User: The target is an SH3 domain-containing protein from Enterobacterales.

Target sequence: MRLILFLSFLVSSFLSWGECSDINISAEQKQSLNSTAESNYIVKYKSRVYFYSAPDEMCRIKNIFIIKNDVVSIYAEYKGFSSVMFFRKNGDPVSGWIHSDSIEPIGTGVGPKE

Starting nanobody, numbered sequentially like the target: QVQLVESGGGSVQAGGSLRLSCAASGSTSSISTYGWFRQAPGKEREGVAALFIRFNYTYYANSVKGRFTVSLDNAKNTVYLQMNSLKPEDTALYYCAATTGFVRSWSRLEDYAYWGQGTQVTVSA

In silico complex, binder last:
Amino acid sequence: MRLILFLSFLVSSFLSWGECSDINISAEQKQSLNSTAESNYIVKYKSRVYFYSAPDEMCRIKNIFIIKNDVVSIYAEYKGFSSVMFFRKNGDPVSGWIHSDSIEPIGTGVGPKE
Amino acid sequence: QVQLVESGGGSVQAGGSLRLSCAASGSTSSISTYGWFRQAPGKEREGVAALFIRFNYTYYANSVKGRFTVSLDNAKNTVYLQMNSLKPEDTALYYCAATTGFVRSWSRLEDYAYWGQGTQVTVSA
């Protein structure tokens, strides 16, 4: 008797990881780099803004999100996602993709409100 | 696919310096973040430093801040870890790691897809 069935779980986990990695490679070749003077953006949505491991809805990361008024730095955009860096309260950096429509530029970088 | 090969480890007296190298090959243009990790005997692997290439940003564990510096030579696809003012507690197997996309935490092992085999650093009192 061969024990083939137990391997399906490991293969499935590996394939999911590989799919989002492949999506990132494709996005790197096609993404629009941020060419504006302003790289700092602020979260405008009231609901949680989740991070994605790749610019695809299937790649959402469980329990990693930012909220309204959080500030991010933008590197690039692809298919409605923005590649960003966020600093936690303790200063630790996080990088990944978030929905582009959840953020807006801070302006000249001096103050959030006119 | 990305391959990472560390070099530059060795033995040094406390207060000394070493420079580790991590040569990357393969699909290196897709790498977004490099990480340096270390594992001392009987301890869990821990983050030392990270380089967020897209943002030209480096981050360090508090225990090495001000003593260690990460740099990148794009032409050689090689990341360096300059280690100054070494202490016996810096003794560990040092690993280079890389990923193409997401970093939930700069020091989270599971966020790094590619790993080298490590290079030993030994600091004697």

Expert: All structures and binding effects here are predictions, not measurements, and may be mistaken.

User: What do F52G, F55D and F102N do to the nanobody?

Expert: Predicted binding is far weaker, with no reliable pose. Originally, F52 and F55 in CDR2 flank target M85, while F102 in CDR3 lies against target F51, I61 and V94. Removing these rings together probably sacrifices much hydrophobic burial.

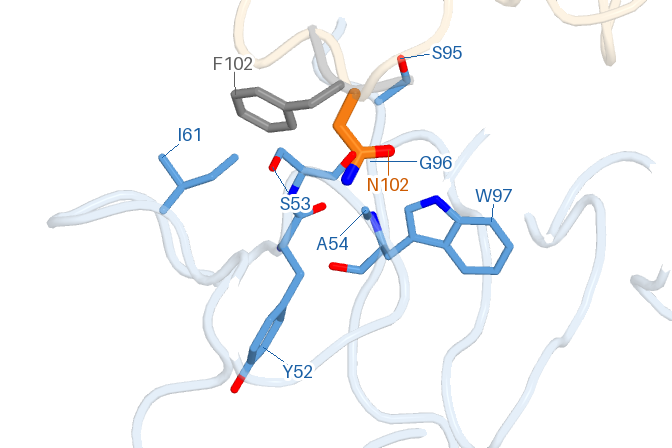
F102N laid onto the earlier pose near target S53, I61 and S95, with the old side chain gray, the new orange and the target blue. Only one of the repeated predictions is pictured each time, with dashes for its possible hydrogen bonds; the text counts only contacts that most of the models share.

User: And T100H with F102Y?

Expert: Predicted binding is about the same. In CDR3, T100 only grazes target N24, whereas H100 reaches target I25. Y102 keeps target S53 and I61 but loses its other partners, so gains and losses may cancel.

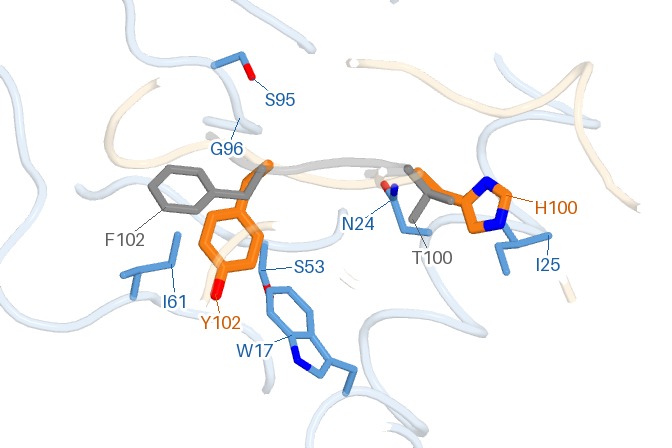
T100H and F102Y with target N24, I25, S53 and I61.

User: What about S29G, T33K and Y59D?

Expert: This candidate is a far poorer predicted binder and has no dependable pose. The CDR1 positions, 29 and 33, had no steady contacts, but Y59 in CDR2 hydrogen-bonded to target D92. An aspartate might repel that residue, though its effect isn't isolated.

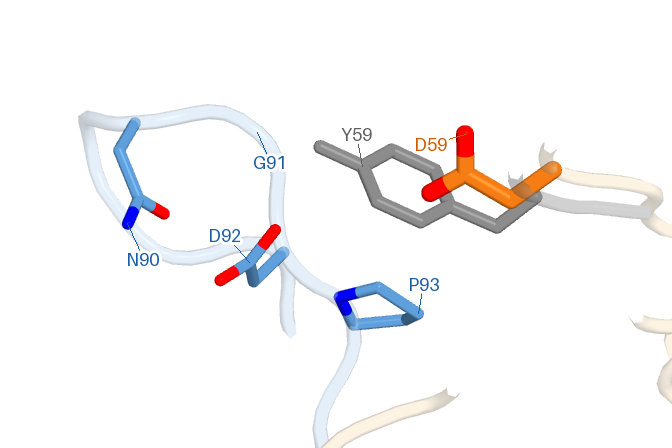
Y59D near target D92 and P93.

User: How do R54H, Y57P and Y114A fare?

Expert: They come out roughly level in the prediction. In CDR2, H54 replaces the salt bridge to target E28 with a hydrogen bond, and P57 keeps target M85 but loses F87. Binder S30 gains contacts with target S21 and I25, perhaps compensating. Position 114 stays off the interface.

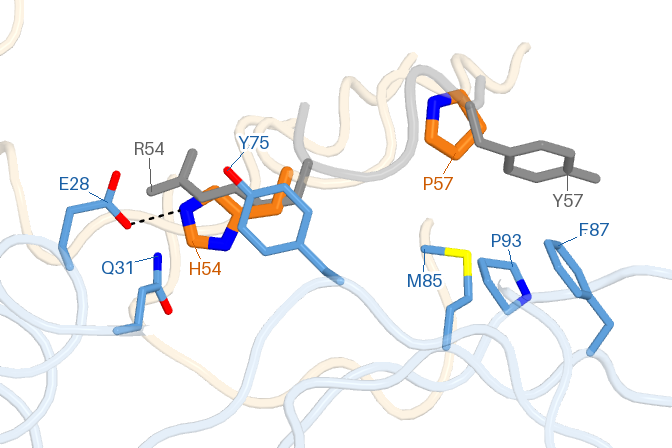
R54H and Y57P with target E28, Y75, M85 and F87.

User: Y57G and F102M?

Expert: The pair is predicted to bind more weakly, and the pose becomes uncertain. Glycine cannot cover target M85 and F87 as Y57 did, and flexible methionine may fit less snugly than F102. Either could be responsible.

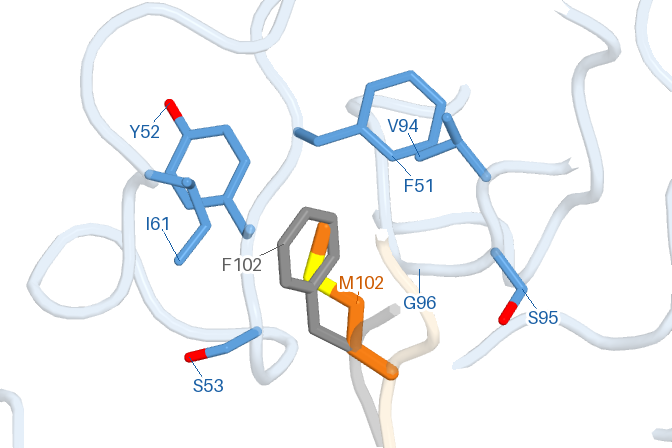
F102M near target F51, I61 and V94.

User: What happens with F52Y and Y114S?

Expert: The prediction hardly moves. Binder Y52 still rests on target M85 and P93, though no longer S95, so the added hydroxyl seems tolerated. S114 has no steady contact.

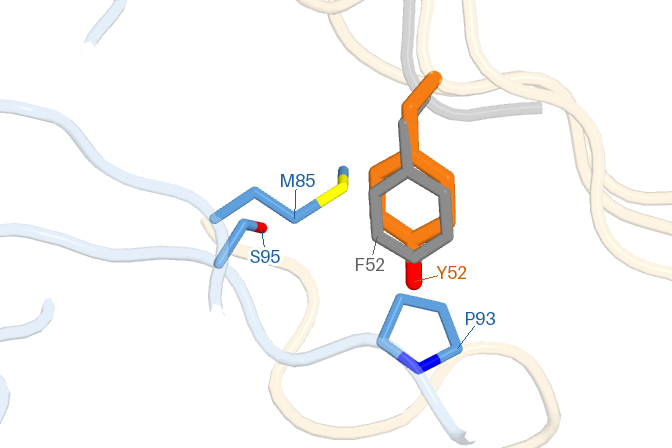
F52Y with target M85, P93 and S95.

User: And F55R alone?

Expert: It comes out far behind in the prediction, without a trustworthy pose. F55 sat against target S73, Y75, V84 and M85. That largely nonpolar patch probably suits a ring much better than a flexible, charged chain.

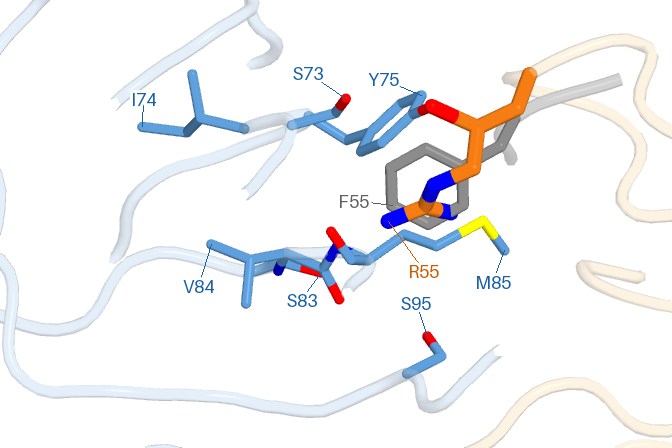
F55R near target Y75, V84 and M85.

User: What does T100W do?

Expert: Predicted binding is stronger, making this the new reference. Where threonine barely reached target N24, tryptophan lies against target C20, S21, N24 and S53. Its broad ring apparently fills unused space beside the target's helix. Binder S30 also picks up target I25.

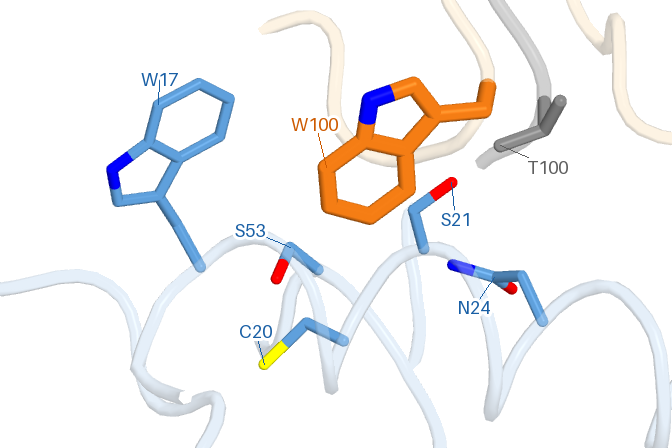
T100W with target C20, S21, N24 and S53.

User: With W100 in place, how about R54Y and R104F?

Expert: Predicted binding matches the reference, more or less. Y54 trades the salt bridge for a hydrogen bond and packing with target E28. In CDR3, F104 keeps target I64 and removes a positive charge near target R88, but loses the backbone hydrogen bond to it.

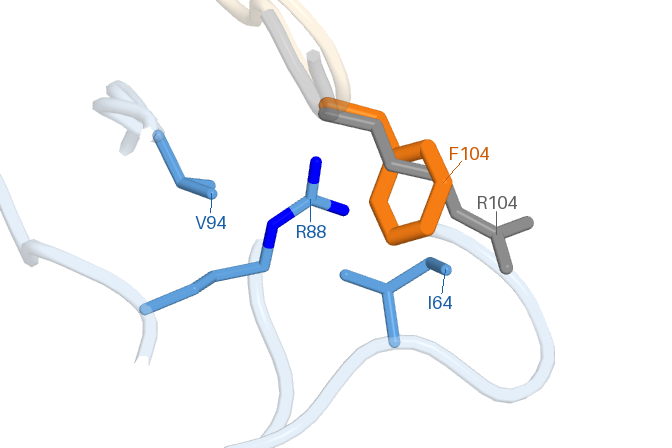
R104F with target I64 and R88.

User: V103T and W106Q?

Expert: There is little predicted change. T103 keeps the bond to target S95, which runs between backbones and needn't depend on the side chain. Q106, also in CDR3, swaps packing on target D92 and P93 for a hydrogen bond to D92, while binder Y59 loses its contacts there.

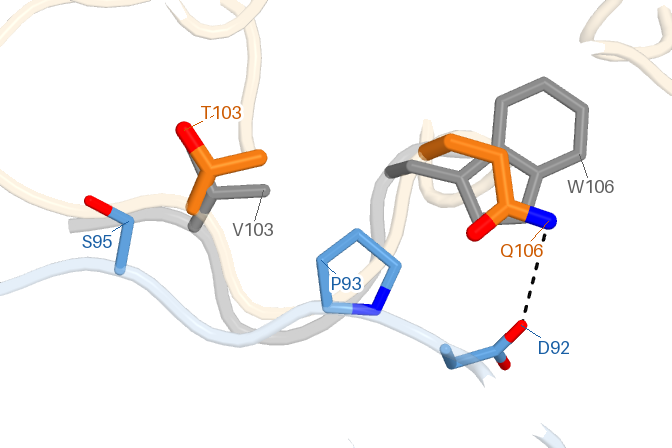
V103T and W106Q with target D92, P93 and S95.

User: What about F55T with R104V?

Expert: This scores far below the reference in the prediction, and no convincing pose emerges. Threonine is probably too small to cover target Y75, V84 and M85, although shortening R104, which touched target I64, may contribute.

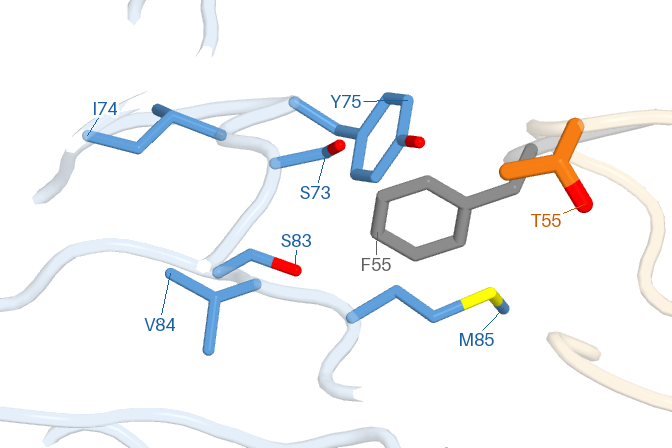
F55T near target Y75, V84 and M85.

User: And S30P with R54G?

Expert: Predicted binding stays about level. P30 in CDR1 touches target I25 as serine did. G54 gives up the salt bridge to target E28 and scarcely reaches Y75, suggesting that the bridge is dispensable here.

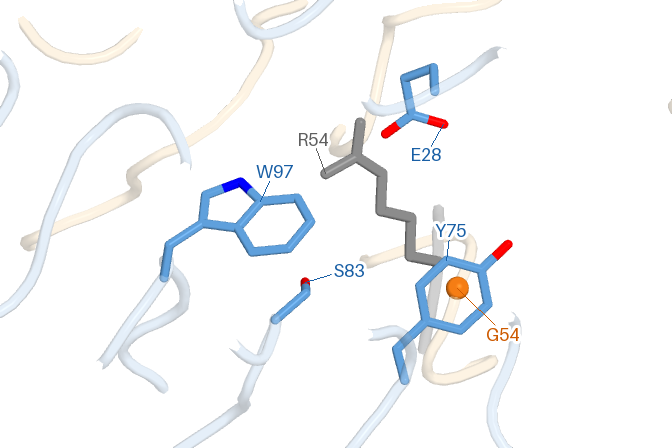
R54G with target E28 and Y75.

User: How do Y57N, S105T and Y114K compare?

Expert: They are predicted to bind far more weakly, with no settled pose. Y57 covered target M85, F87 and P93, whereas S105 only brushed P93 and Y114 had no steady partner. The small, polar N57 is the likeliest cause, but that is unproven.

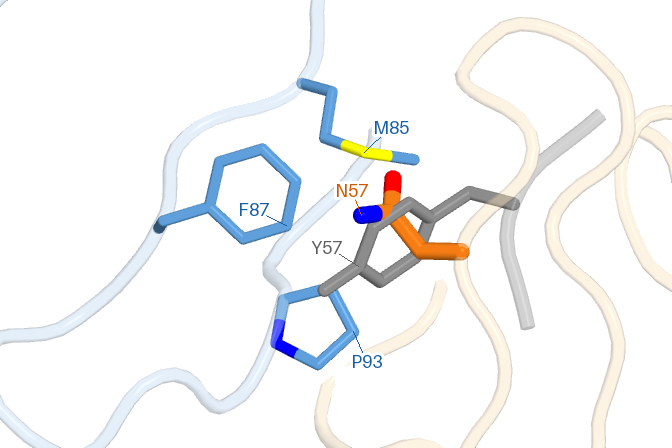
Y57N near target M85, F87 and P93.

User: What about F55W and Y59N?

Expert: This candidate comes out ahead in the prediction and becomes the reference. W55 retains target Y75, V84 and M85, reaches S95 and hydrogen-bonds to S73. N59 keeps only target P93, and binder W106 loses its packing. The larger ring at 55 plausibly outweighs those losses, though neither mutation appears alone.

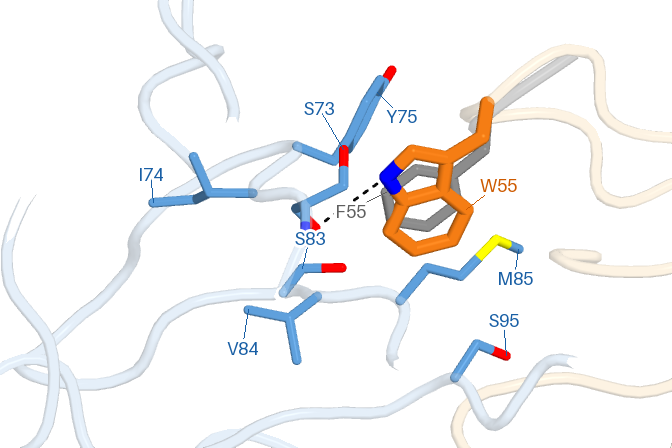
F55W with target S73, Y75, V84, M85 and S95.

User: From there, N59Y, R104Y and W106F?

Expert: This is a better predicted binder, so all three carry forward. The restored Y59 packs along target N90 to D92 and hydrogen-bonds to the N90 backbone. Y104 preserves the contacts with target I64 and R88 without arginine's charge. F106 gains packing and a backbone hydrogen bond with target D92.

Binder Y57 and S105 also form hydrogen bonds to target G91 and D92, respectively, while W55 loses its bonds to target S73. A closer fit along the target's loop may explain the gain, but no single mutation can take credit.

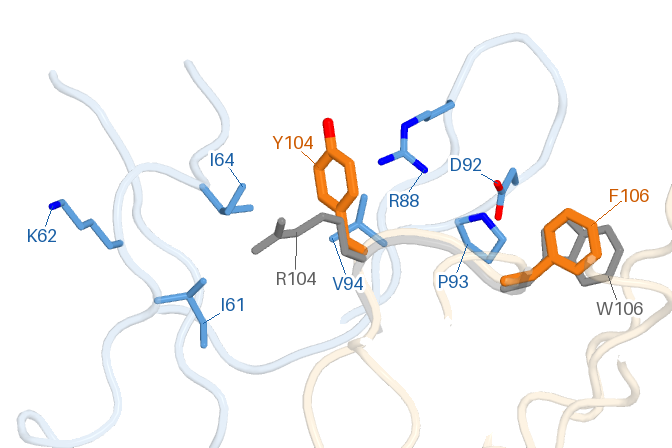
R104Y and W106F with target I64, R88 and D92.

User: What do F52L, Y57K and Y104V do?

Expert: Predicted binding is much weaker. L52 keeps target M85 and P93, and V104 keeps target I64 and R88. K57, however, loses all of tyrosine's steady contacts, and Y59's bond to target N90 goes too. That points tentatively to position 57.

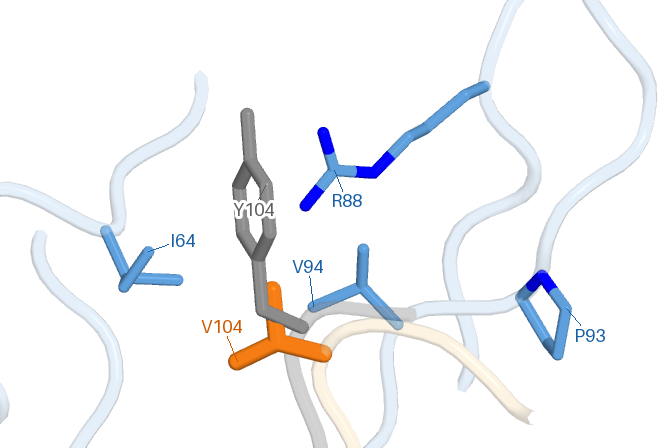
Y104V with target I64 and R88.

User: And R54I, Y59N and Y104H?

Expert: The prediction puts them far behind. I54 loses the salt bridge, N59 merely skims target G91 to P93, and Y57's bond to target G91 disappears. H104 actually adds contact with target R88. Since earlier candidates tolerated N59 or a lost bridge, the contacts don't fully explain this drop.

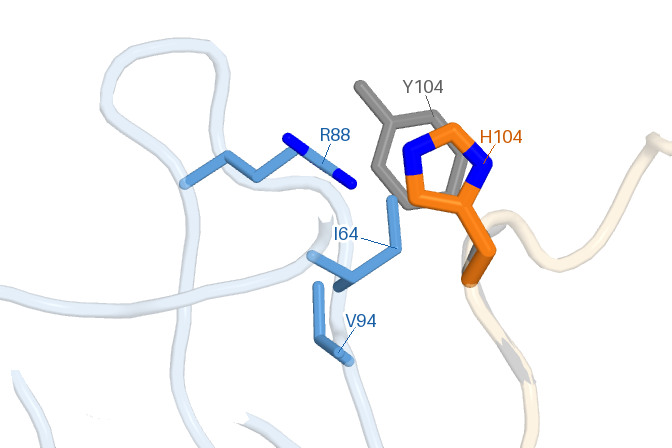
Y104H with target I64, R88 and V94.

User: How about W55F, W100T and Y104R?

Expert: These reversions score below the reference in the prediction, and the pose shifts. T100 abandons the patch around target W17 to N24, F55 loses target S83 and S95, and R104 restores a positive charge while still bonding to target R88. Binder F102 and V103 regain contact with target S95, evidently without making up the difference.

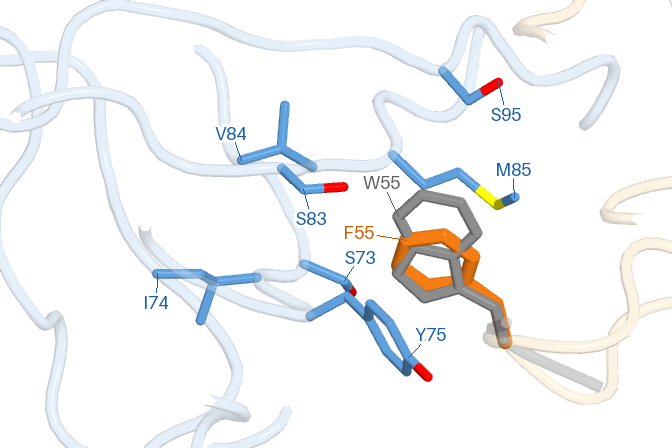
W55F with target Y75, S83, M85 and S95.

User: Which design is best overall?

Expert: The one carrying F55W, T100W, R104Y and W106F, with Y59 restored. It is predicted to bind far more tightly than the start, and its modelled interface is confident.

Final sequence: QVQLVESGGGSVQAGGSLRLSCAASGSTSSISTYGWFRQAPGKEREGVAALFIRWNYTYYANSVKGRFTVSLDNAKNTVYLQMNSLKPEDTALYYCAATWGFVYSFSRLEDYAYWGQGTQVTVSA

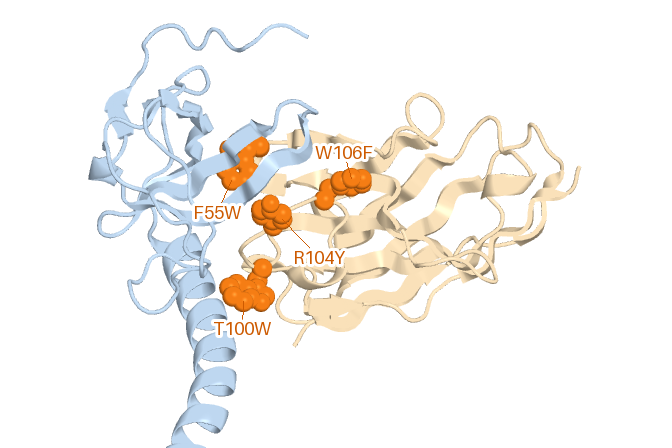
The final complex, with the target pale blue, the binder pale orange and side chains changed from the start as orange spheres.

User: What does this target want from a binder?

Expert: The predictions favor aromatic rings around target M85: phenylalanine or tyrosine at binder position 52, tryptophan at 55 and tyrosine at 57. They also favor tryptophan at 100 against the target's helix, the only gain traced to one mutation, and a ring at 102 beside target I61.

Along target R88 to D92, the preferred combination is Y59, Y104 and F106, supported by hydrogen bonds that often involve backbone. Binder positions 30, 54, 103 and 114 look more permissive.

The predictions argue against charged or small side chains at 55, and less directly against glycine, asparagine or lysine at 57, aspartate at 59 and losing the ring at 102.